Q: The target is a pyridoxamine 5'-phosphate oxidase family protein from Acidimicrobiales, possibly one domain of it, and the binder is a nanobody. Every structure and every binding outcome discussed here is computed; none has been measured.
Target sequence: MWIDQRGSEVLPRGESLRLLAAAAKEGAVGRLAVSTPGAPVLHPVNFAFEEGVVVVRIGVGSMARHVPGNLVAFEVDGIESEPGRAGGVAWSVLVRGLATSLDTVGAATSEFASSPLPMVPEPGEHVVAIRPDVVTGRRFAVGTSVLTGDRGE
Starting nanobody, numbered sequentially along the chain: EVQLVESGGGTVQPGGSLRLSCEVSGTSSGLALVGWDRQAPGKQRELVATILVMNITRYADSVKGRFAISRDKDKNTVYLEMNNLKPEDTAVYYCDVIGLNISTGEYRRSWGQGTQVTVSS

Folding the sequences together gives this model.
């Protein structure tokens, strides 16, 4: 059964990053995904978007073990209401890129600095910056009905 | 180029309070860590407080509970509220900015000229 996905649009990088930045300002929840030997792991996360990167705080555990230094995926989405349109317009932004621990930045700074200005987070905090190497943005209509076979006719 | 303007230093009595400000201007560089260091005469320079994106903060043990760092992103200004000041807090206080370009891995550290804080005995 084929379903027509009307209104699906691939967004330019610049527009995708503007949606991401706006979502960060509004306190939207993102999703962070990483591959692990057993299975992929995905968690909802709070995030910031500053200076061209996604910044997330992750707790101790499997995310802290597998995210830093690895390629990860980050996704955020939302719905825009339009006057006179039923359902509205949805958008999504997917970012794939290398995750860099800010602990690593702090250590590198120690090597080159004359003062001990550490960037190491407090115990129980782990802060990661995700470079947006690949950005995929989409926009599509919300409320598209799914009509399949006899049951939807 | 990054420019740093520190202010708010001065002389206070023990138990007094001061608010230091660091106004950051010029060309932005990647992800920034902002903080305050201090150096007393004849002592090594030491960390006082730091703040990163998402308002992640860290303090030296000697100032925890007395000092508070904060940021106003609209004004590109970082503040250090210093309360219950003691003679041992007497030092030159430096604003310290580290910018990291995540794409290149290059970083750049800048210090201000420093502002004197004196807690008279």
């Amino acid at each position: 059964m084929w379903i027509d996905q009307r209104g699906s649009e691939v967004l330019p990088r610049g527009e995708s990053l503007r949606l991401l930045a706006a979502a960060a300002k509004e306190g939207a929840v993102g999703r962070l995904a990483v591959s692990t030997p057993g299975a992929p792991v995905l968690h909802p996360v709070n995030f910031a978007f500053e200076e061209g990167v996604v910044v997330v705080r992750i707790g101790v555990g499997s995310m802290a073990r597998h995210v830093p230094g690895n390629l990860v995926a980050f996704e955020v989405d939302g719905i825009e209401s339009e006057p006179g349109r039923a359902g509205g317009v949805a958008w999504s932004v997917l970012v794939r890129g290398l995750a860099t621990s800010l602990d690593t930045v702090g250590a590198a700074t120690s090597e080159f600095a004359s003062s001990p200005l550490p960037m190491v987070p407090e115990p129980g905090e782990h802060v990661v910056a995700i470079r947006p190497d690949v950005v995929t943005g989409r926009r599509f209509a919300v409320g598209t009905s799914v009509l399949t076979g006899d049951r939807g006719e | 180029e990054v420019q740093l303007v520190e202010s708010g230093g001065g002389t206070v009595q023990p138990g007094g309070s001061l608010r230091l400000s660091c106004e950051v201007s010029g060309t932005s560089s990647g992800l920034a860590l902002v903080g305050w260091d201090r150096q007393a005469p004849g002592k090594q320079r030491e960390l006082v407080a730091t703040i990163l994106v998402m308002n992640i903060t860290r303090y030296a043990d000697s100032v925890k509970g007395r000092f508070a760092i904060s940021r106003d992103k609209d004004k590109n200004t970082v503040y250090l509220e210093m309360n219950n000041l003691k003679p041992e807090d007497t030092a030159v206080y430096y604003c310290d900015v580290i910018g990291l370009n995540i794409s290149t891995g290059e970083y750049r550290r800048s210090w201000g000229q420093g502002t004197q804080v004196t807690v008279s005995s």
The first candidate changes one CDR3 residue. Could you give me your verdict on S103N: a help, a hindrance, or neither for binding the target?

A: Neither, really: predicted binding stays about level, so the starting design remains the current lead. S103 sits at the edge of the interface, making only slight contact with the target's R131, and N103 does the same. Serine and asparagine are both small, polar and uncharged, which probably explains why so little changes.

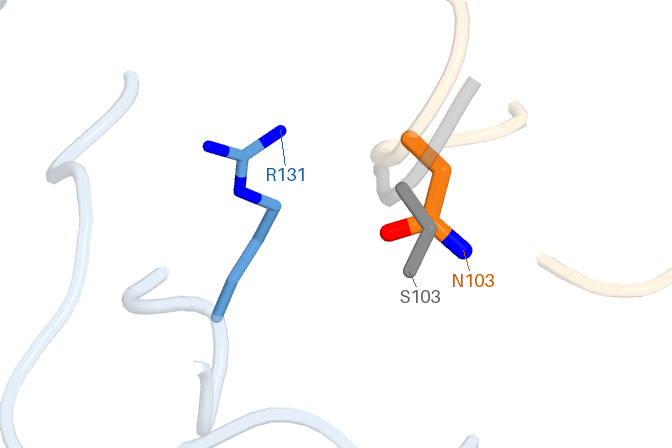
S103N beside the target's R131, with the old side chain in gray, the new one in orange and the target in blue. Only one of the repeated predictions is pictured each time, with dashes for its possible hydrogen bonds; only those that persist from model to model count as bonds in the text.

Q: Staying in CDR3 of the starting design, what's L100P likely to do to binding?

A: Likely diminish it; the prediction is plainly worse, and L100 is kept. In the current lead, L100 lies against the target's V105, one greasy side chain on another. With P100 the model no longer places the binder with any confidence, so there are no new contacts to read. A likely reason is that proline's ring stiffens the backbone and offers less nonpolar surface than leucine.

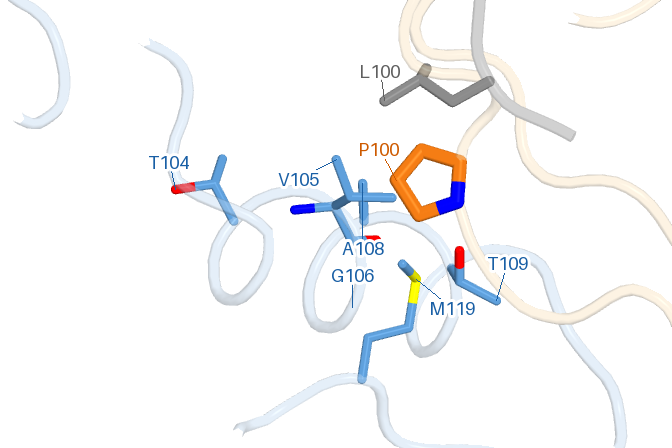
L100P laid onto the earlier design's pose, near the target's V105, T109 and M119.

Q: D96 is at the start of CDR3. How does D96Y look for binding?

A: Unremarkable, with predicted binding essentially unchanged, so the lead keeps D96. The aspartate has no lasting contact with the target, and neither does the tyrosine that replaces it. The one gain is elsewhere: the binder's framework residue L47 now rests on the target's F112. A large aromatic ring can add binding surface only where it meets the target, and here it apparently doesn't.

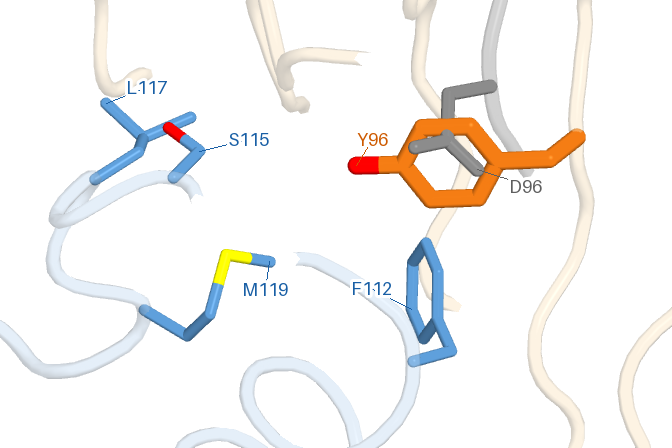
D96Y, with the target's F112, S115, L117 and M119.

Q: The next candidate carries three mutations on the same lead: R58K in CDR2, plus L100F and I102Y in CDR3. Hypothetically, would R58K + L100F + I102Y make this binder worse at binding the target or better?

A: Worse, by prediction, so none of the three is carried forward. Before the change, R58 hydrogen-bonds to the backbone of the target's V120, L100 covers V105, and I102 nestles against V53, A129 and R131. Afterwards the model has no reliable placement for any of them. Tyrosine brings bulk and a polar hydroxyl to a spot held by isoleucine, which may hurt, but the mutations came together and the blame can't be divided.

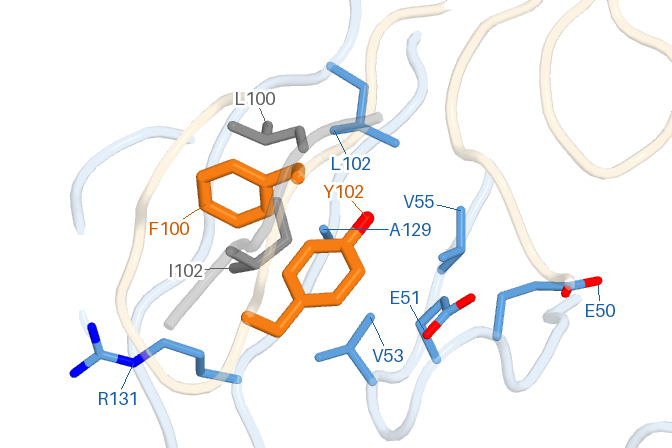
L100F and I102Y, with target residues including V53, V55, L102, A129 and R131.

Q: True or false: Y107S, in CDR3, makes the binder a weaker binder of the target.

A: False; its predicted binding barely shifts, and the current lead still has Y107. The tyrosine lies over the target's A108 and T109. Serine is far too small to cover both, but it forms a hydrogen bond with T109. One polar contact may roughly make up for the lost surface, which would fit the level result.

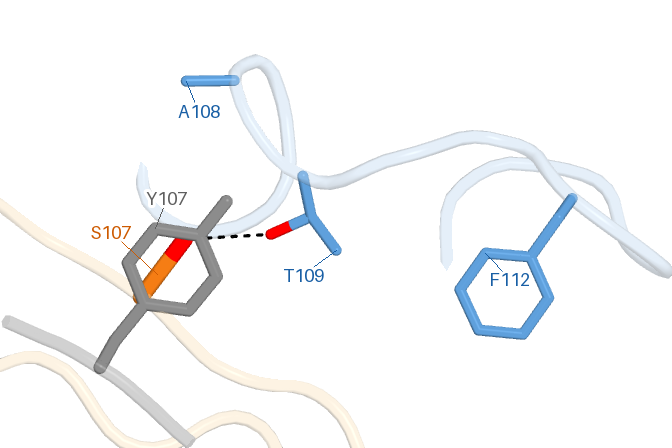
Y107S, with the target's A108, T109 and F112.

Q: Back to position 100, now with a single mutation to an aromatic. Could you give me your verdict on L100F: a help, a hindrance, or neither?

A: Neither; the computed outcome is about even, and L100 stays in the lead. F100 keeps the contact with the target's V105 and also reaches L102. Both side chains are large and nonpolar, so either seems to suit this greasy patch. It also suggests that L100F alone wasn't what sank the earlier triple candidate, leaving R58K, I102Y or the combination under suspicion.

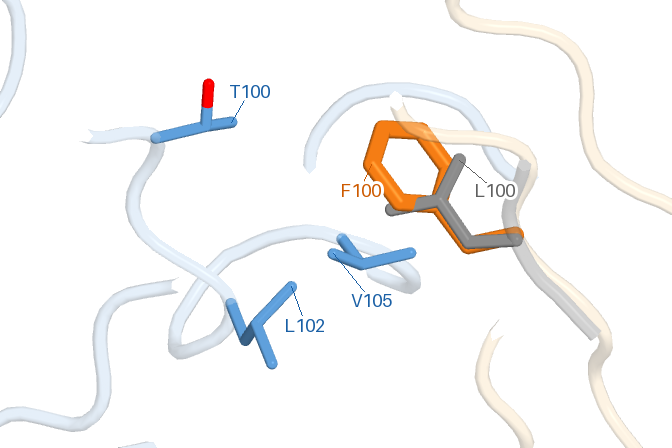
L100F, with the target's T100, L102 and V105.

Q: Now three loops at once: L31Q in CDR1, L52R in CDR2 and I102L in CDR3. What's L31Q + L52R + I102L likely to do to binding?

A: Likely diminish it, and by a large margin in the predictions, so the lead is unchanged. L31 sits on the target's V55 and L102, L52 also meets L102, and I102 touches V53, A129 and R131. The model can't settle on a pose for the mutant. Putting a polar glutamine and a charged arginine where leucines met nonpolar residues is a plausible cause, though no single mutation is isolated here.

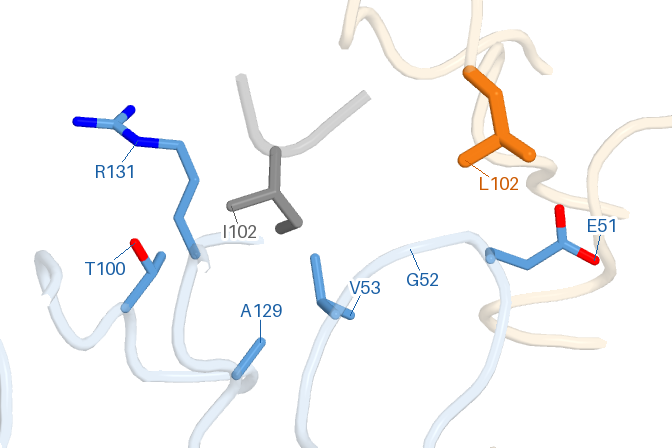
I102L laid onto the earlier design's pose, with target residues including V53, A129 and R131.

Q: Another trio on the starting design: G30L in CDR1, R58K in CDR2 and Y107F in CDR3. How does G30L + R58K + Y107F look for binding?

A: Promising: predicted binding improves, and this candidate becomes the current lead with all three mutations. G30 had only grazed the target's E51, whereas L30 covers E50 and V55. K58 gives up R58's hydrogen bond to the V120 backbone and lies loosely near M119, V120 and P121. F107 moves from A108 and T109 to L102. The whole pose shifts: M54 gains R57 and I56 gains P121, while L31 loses L102 and I102 loses A129. Added nonpolar surface is a reasonable explanation, but the credit belongs to the trio.

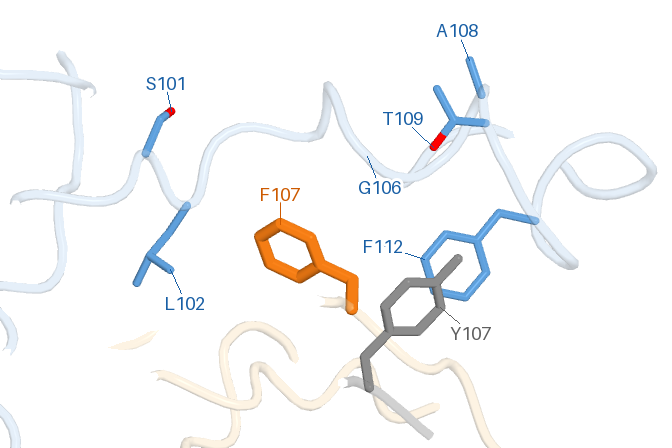
Y107F, with target residues including L102, A108, T109 and F112.

Q: On that new lead, take V53 in CDR2. Hypothetically, would V53Y make this binder worse at binding the target or better?

A: Worse, and the predicted drop is large, so V53 stays. The valine is tucked against the target's V55 and L102. Once it becomes tyrosine, the model offers no dependable pose. Tyrosine is much bulkier than valine and carries a polar hydroxyl, so it probably fits poorly where a compact nonpolar side chain had been.

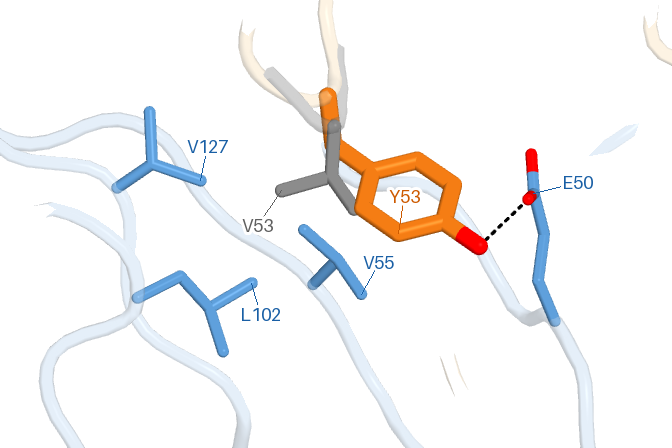
V53Y, with the target's E50, V55, L102 and V127.

Q: The next candidate puts two prolines in CDR1 and restores a tyrosine in CDR3. True or false: L30P + L33P + F107Y makes the binder a weaker binder of the target.

A: True, it becomes much weaker in the predictions, and the lead keeps L30, L33 and F107. L30 had covered the target's E50 and V55, and F107 had met L102; L33 had no lasting contact. None of the three can be placed confidently afterwards. Two prolines in one short loop could well distort it, but F107Y changed too, so the cause remains shared.

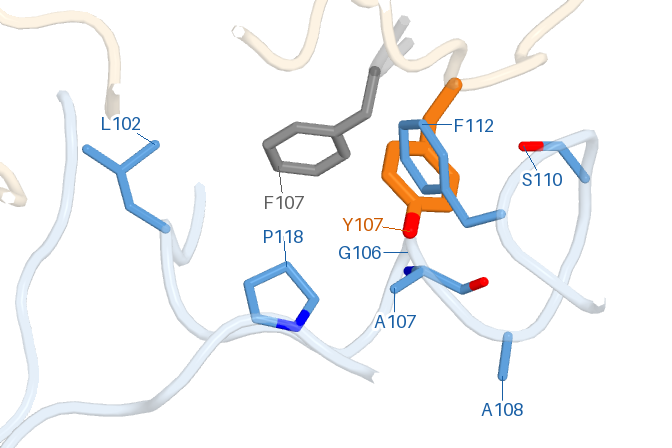
F107Y laid onto the earlier design's pose, with target residues including L102, A108, F112 and P118.

Q: Same lead, gentler at position 30: L30I and L33P in CDR1, with Y59F in CDR2. Could you give me your verdict on L30I + L33P + Y59F: a help, a hindrance, or neither?

A: A hindrance: predicted binding is worse, and nothing is carried forward. L30 is the only one of the three with an established contact, on the target's E50 and V55. L33 and Y59 have none to lose, yet the mutant's pose can't be trusted at any of these positions. L33P is the most drastic change chemically, since proline restricts the backbone, so it is a fair suspect but not a proven one.

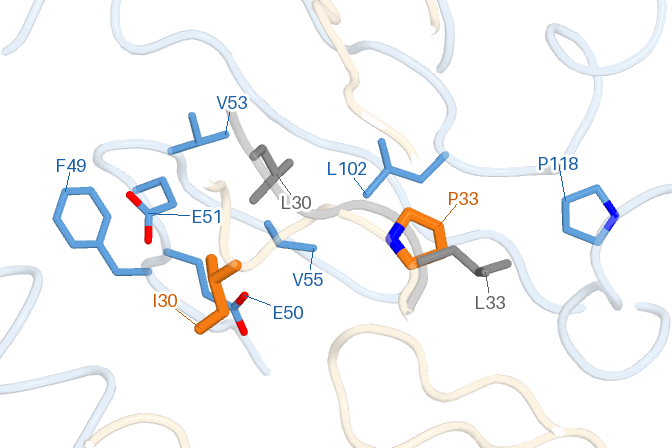
L30I and L33P laid onto the earlier design's pose, with target residues including E50, V55 and L102.

Q: I102 in CDR3 touches the target's V53 and R131 in the current lead. What's I102M likely to do to binding?

A: Likely nothing; the prediction is about level, and I102 remains. M102 keeps V53 and R131, adds A129, and its backbone hydrogen-bonds to R131. Elsewhere, the binder's D37 and R45 reach the target's F112, and M54's backbone bonds to E50. Those extra contacts bring no predicted gain, and the contacts don't show why. Swapping one nonpolar side chain for another seems to be tolerated here.

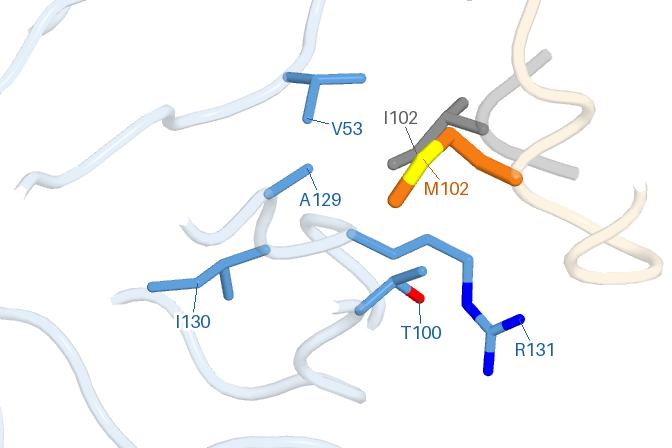
I102M, with the target's V53, T100, A129, I130 and R131.

Q: And a smaller side chain at the same place: how does I102V look for binding?

A: Unremarkable, with predicted binding about the same, so the lead is untouched. V102 still rests on the target's V53 and R131, and its backbone gains a hydrogen bond to R131. Valine is slightly smaller than isoleucine but just as nonpolar, which probably explains how easily it stands in.

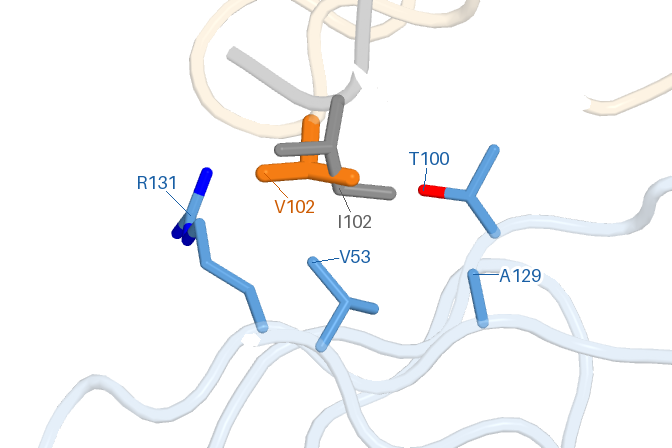
I102V, with the target's V53, T100, A129 and R131.

Q: Three more mutations on the current lead: A32S in CDR1, with S103D and R109W in CDR3. Hypothetically, would A32S + S103D + R109W make this binder worse at binding the target or better?

A: Worse, by a wide margin in the predictions; all three are dropped. A32 and S103 had only light contact, with the target's L102 and R131 respectively, while R109 lay across F112. The mutant has no pose worth reading. R109W gives up a positive charge for a bulky aromatic and may be costly, but the contacts can't single it out.

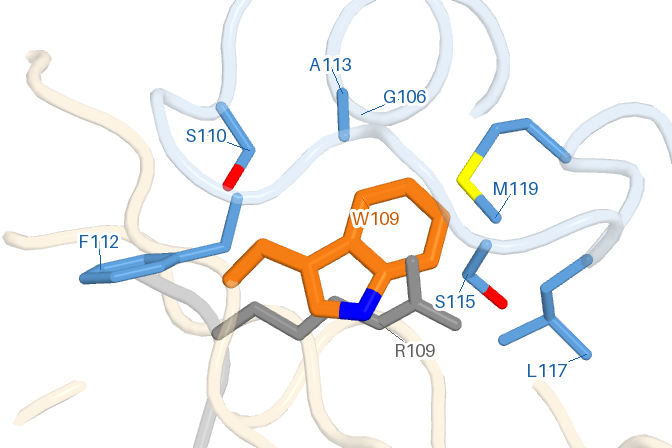
R109W, with target residues including F112, A113, L117 and M119.

Q: L52 in CDR2 now only grazes the target's M119. True or false: L52M makes the binder a weaker binder of the target.

A: False, it becomes a stronger binder by prediction, and L52M joins the current lead. M52 settles against the target's L102, a firmer contact than leucine had. Methionine is as greasy as leucine but longer and more flexible, which may help it reach that partner. As the only mutation in this candidate, it earns the credit by itself.

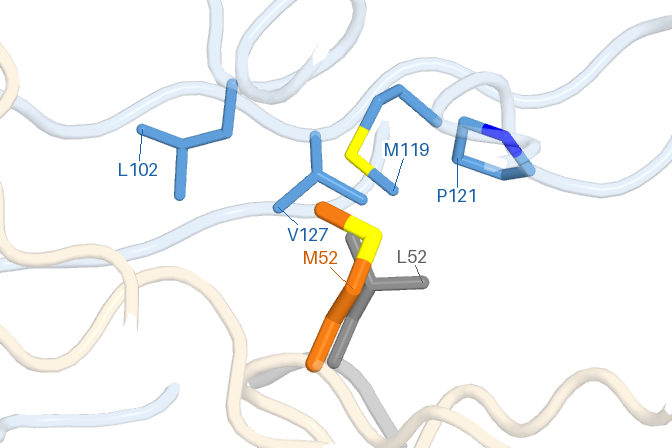
L52M, with the target's L102, M119, P121 and V127.

Q: With M52 in place, the next candidate alters three CDR3 positions. Could you give me your verdict on L100K + I102P + F107R: a help, a hindrance, or neither?

A: A hindrance, and a large one in the predictions, so the lead stands. L100 had touched the target's T100; K100 hydrogen-bonds to T100 and to the S101 backbone. R107 bonds to the backbones of S101 and D103, but F107's cover over L102, V105 and A108 is gone. P102 keeps V53 and loses R131. Elsewhere, L30 trades V55 for E51 and L102, R45 gains P116, I98 loses V105, and M54's backbone loses R57. The new polar bonds apparently don't repay the lost nonpolar contact, though the three effects can't be separated.

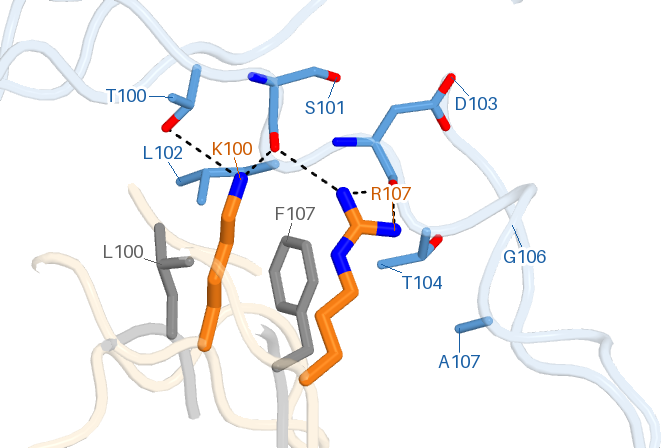
L100K and F107R, with target residues including T100, S101, L102 and D103.

Q: G99 in CDR3 has no lasting contact with the target. What's G99L likely to do to binding?

A: Likely enhance it: the prediction improves, and G99L is added to the lead. L99 doesn't touch the target either, so any benefit must be indirect. Around it, I102 regains A129, F107 gains T100, and R109 hydrogen-bonds to the T109 backbone, while V53 loses E50 and F107 loses A108. Leucine gives the backbone less freedom than glycine, which might steady the loop, but the contacts don't prove it.

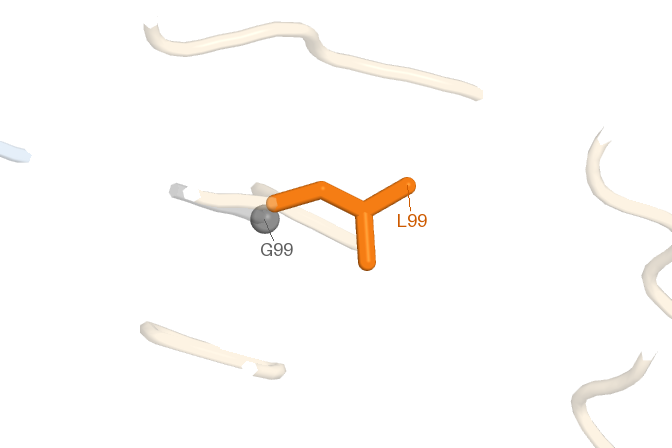
G99L, with no target residue close enough to be drawn.

Q: On the lead with L99, how does F107Y look for binding?

A: Poor; predicted binding deteriorates, and F107 is kept. The phenylalanine covers the target's T100, L102 and V105. Y107 keeps V105 and picks up A108, but loses T100 and L102. Neighbours slip as well: A32 loses L102, L100 loses T100 and I102 loses A129. The two side chains differ only by a hydroxyl, so its polarity is the likely problem in this nonpolar spot.

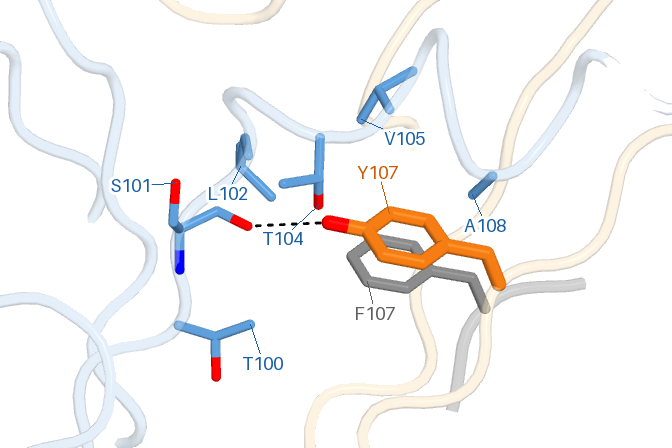
F107Y, with target residues including T100, L102, V105 and A108.

Q: Which design comes out best overall?

A: The lead that keeps F107. It differs from the start by G30L, L52M, R58K, G99L and Y107F, and is predicted to bind far better, with moderate confidence in the modelled interface.
Best design: EVQLVESGGGTVQPGGSLRLSCEVSGTSSLLALVGWDRQAPGKQRELVATIMVMNITKYADSVKGRFAISRDKDKNTVYLEMNNLKPEDTAVYYCDVILLNISTGEFRRSWGQGTQVTVSS

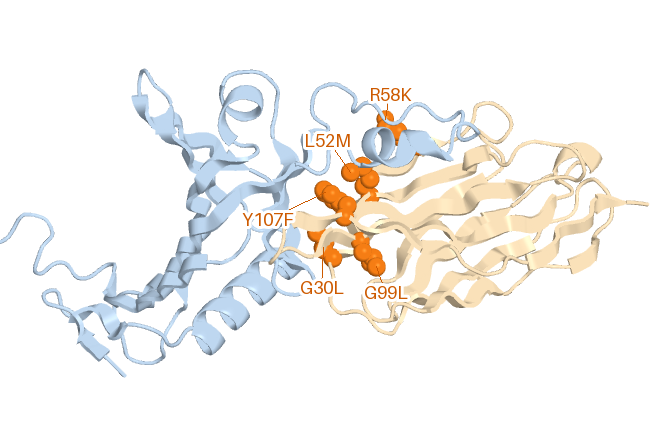
The whole final complex, target pale blue and binder pale orange, with the side chains that differ from the start as orange spheres.

Q: So what does this target want from a binder?

A: The predictions favor a mostly nonpolar surface with positive charge at its rim. In CDR2, V53 meets the target's V55 and should stay compact, since tyrosine there is predicted to be very costly. M52 on L102 beats leucine, and M54, never varied, sits among N46, F47, V55, V56 and R57. In CDR1, leucine at 30 covers E50 and V55, though it arrived as part of a trio.

In CDR3, position 107 wants phenylalanine over tyrosine in the improved design, while 102 accepts isoleucine, valine or methionine against V53 and R131. Position 100 took leucine or phenylalanine equally well in the starting design, but not proline. Leucine at 99 helps without touching the target.

The acidic residues E50 and E125 suit positive partners: R71 and K73 form salt bridges with the first, K58 with the second. What to avoid is polar or charged side chains in the greasy centre and proline in the contact loops. That advice is firmest for L100P; the other such changes failed only in combinations, so their individual costs remain uncertain.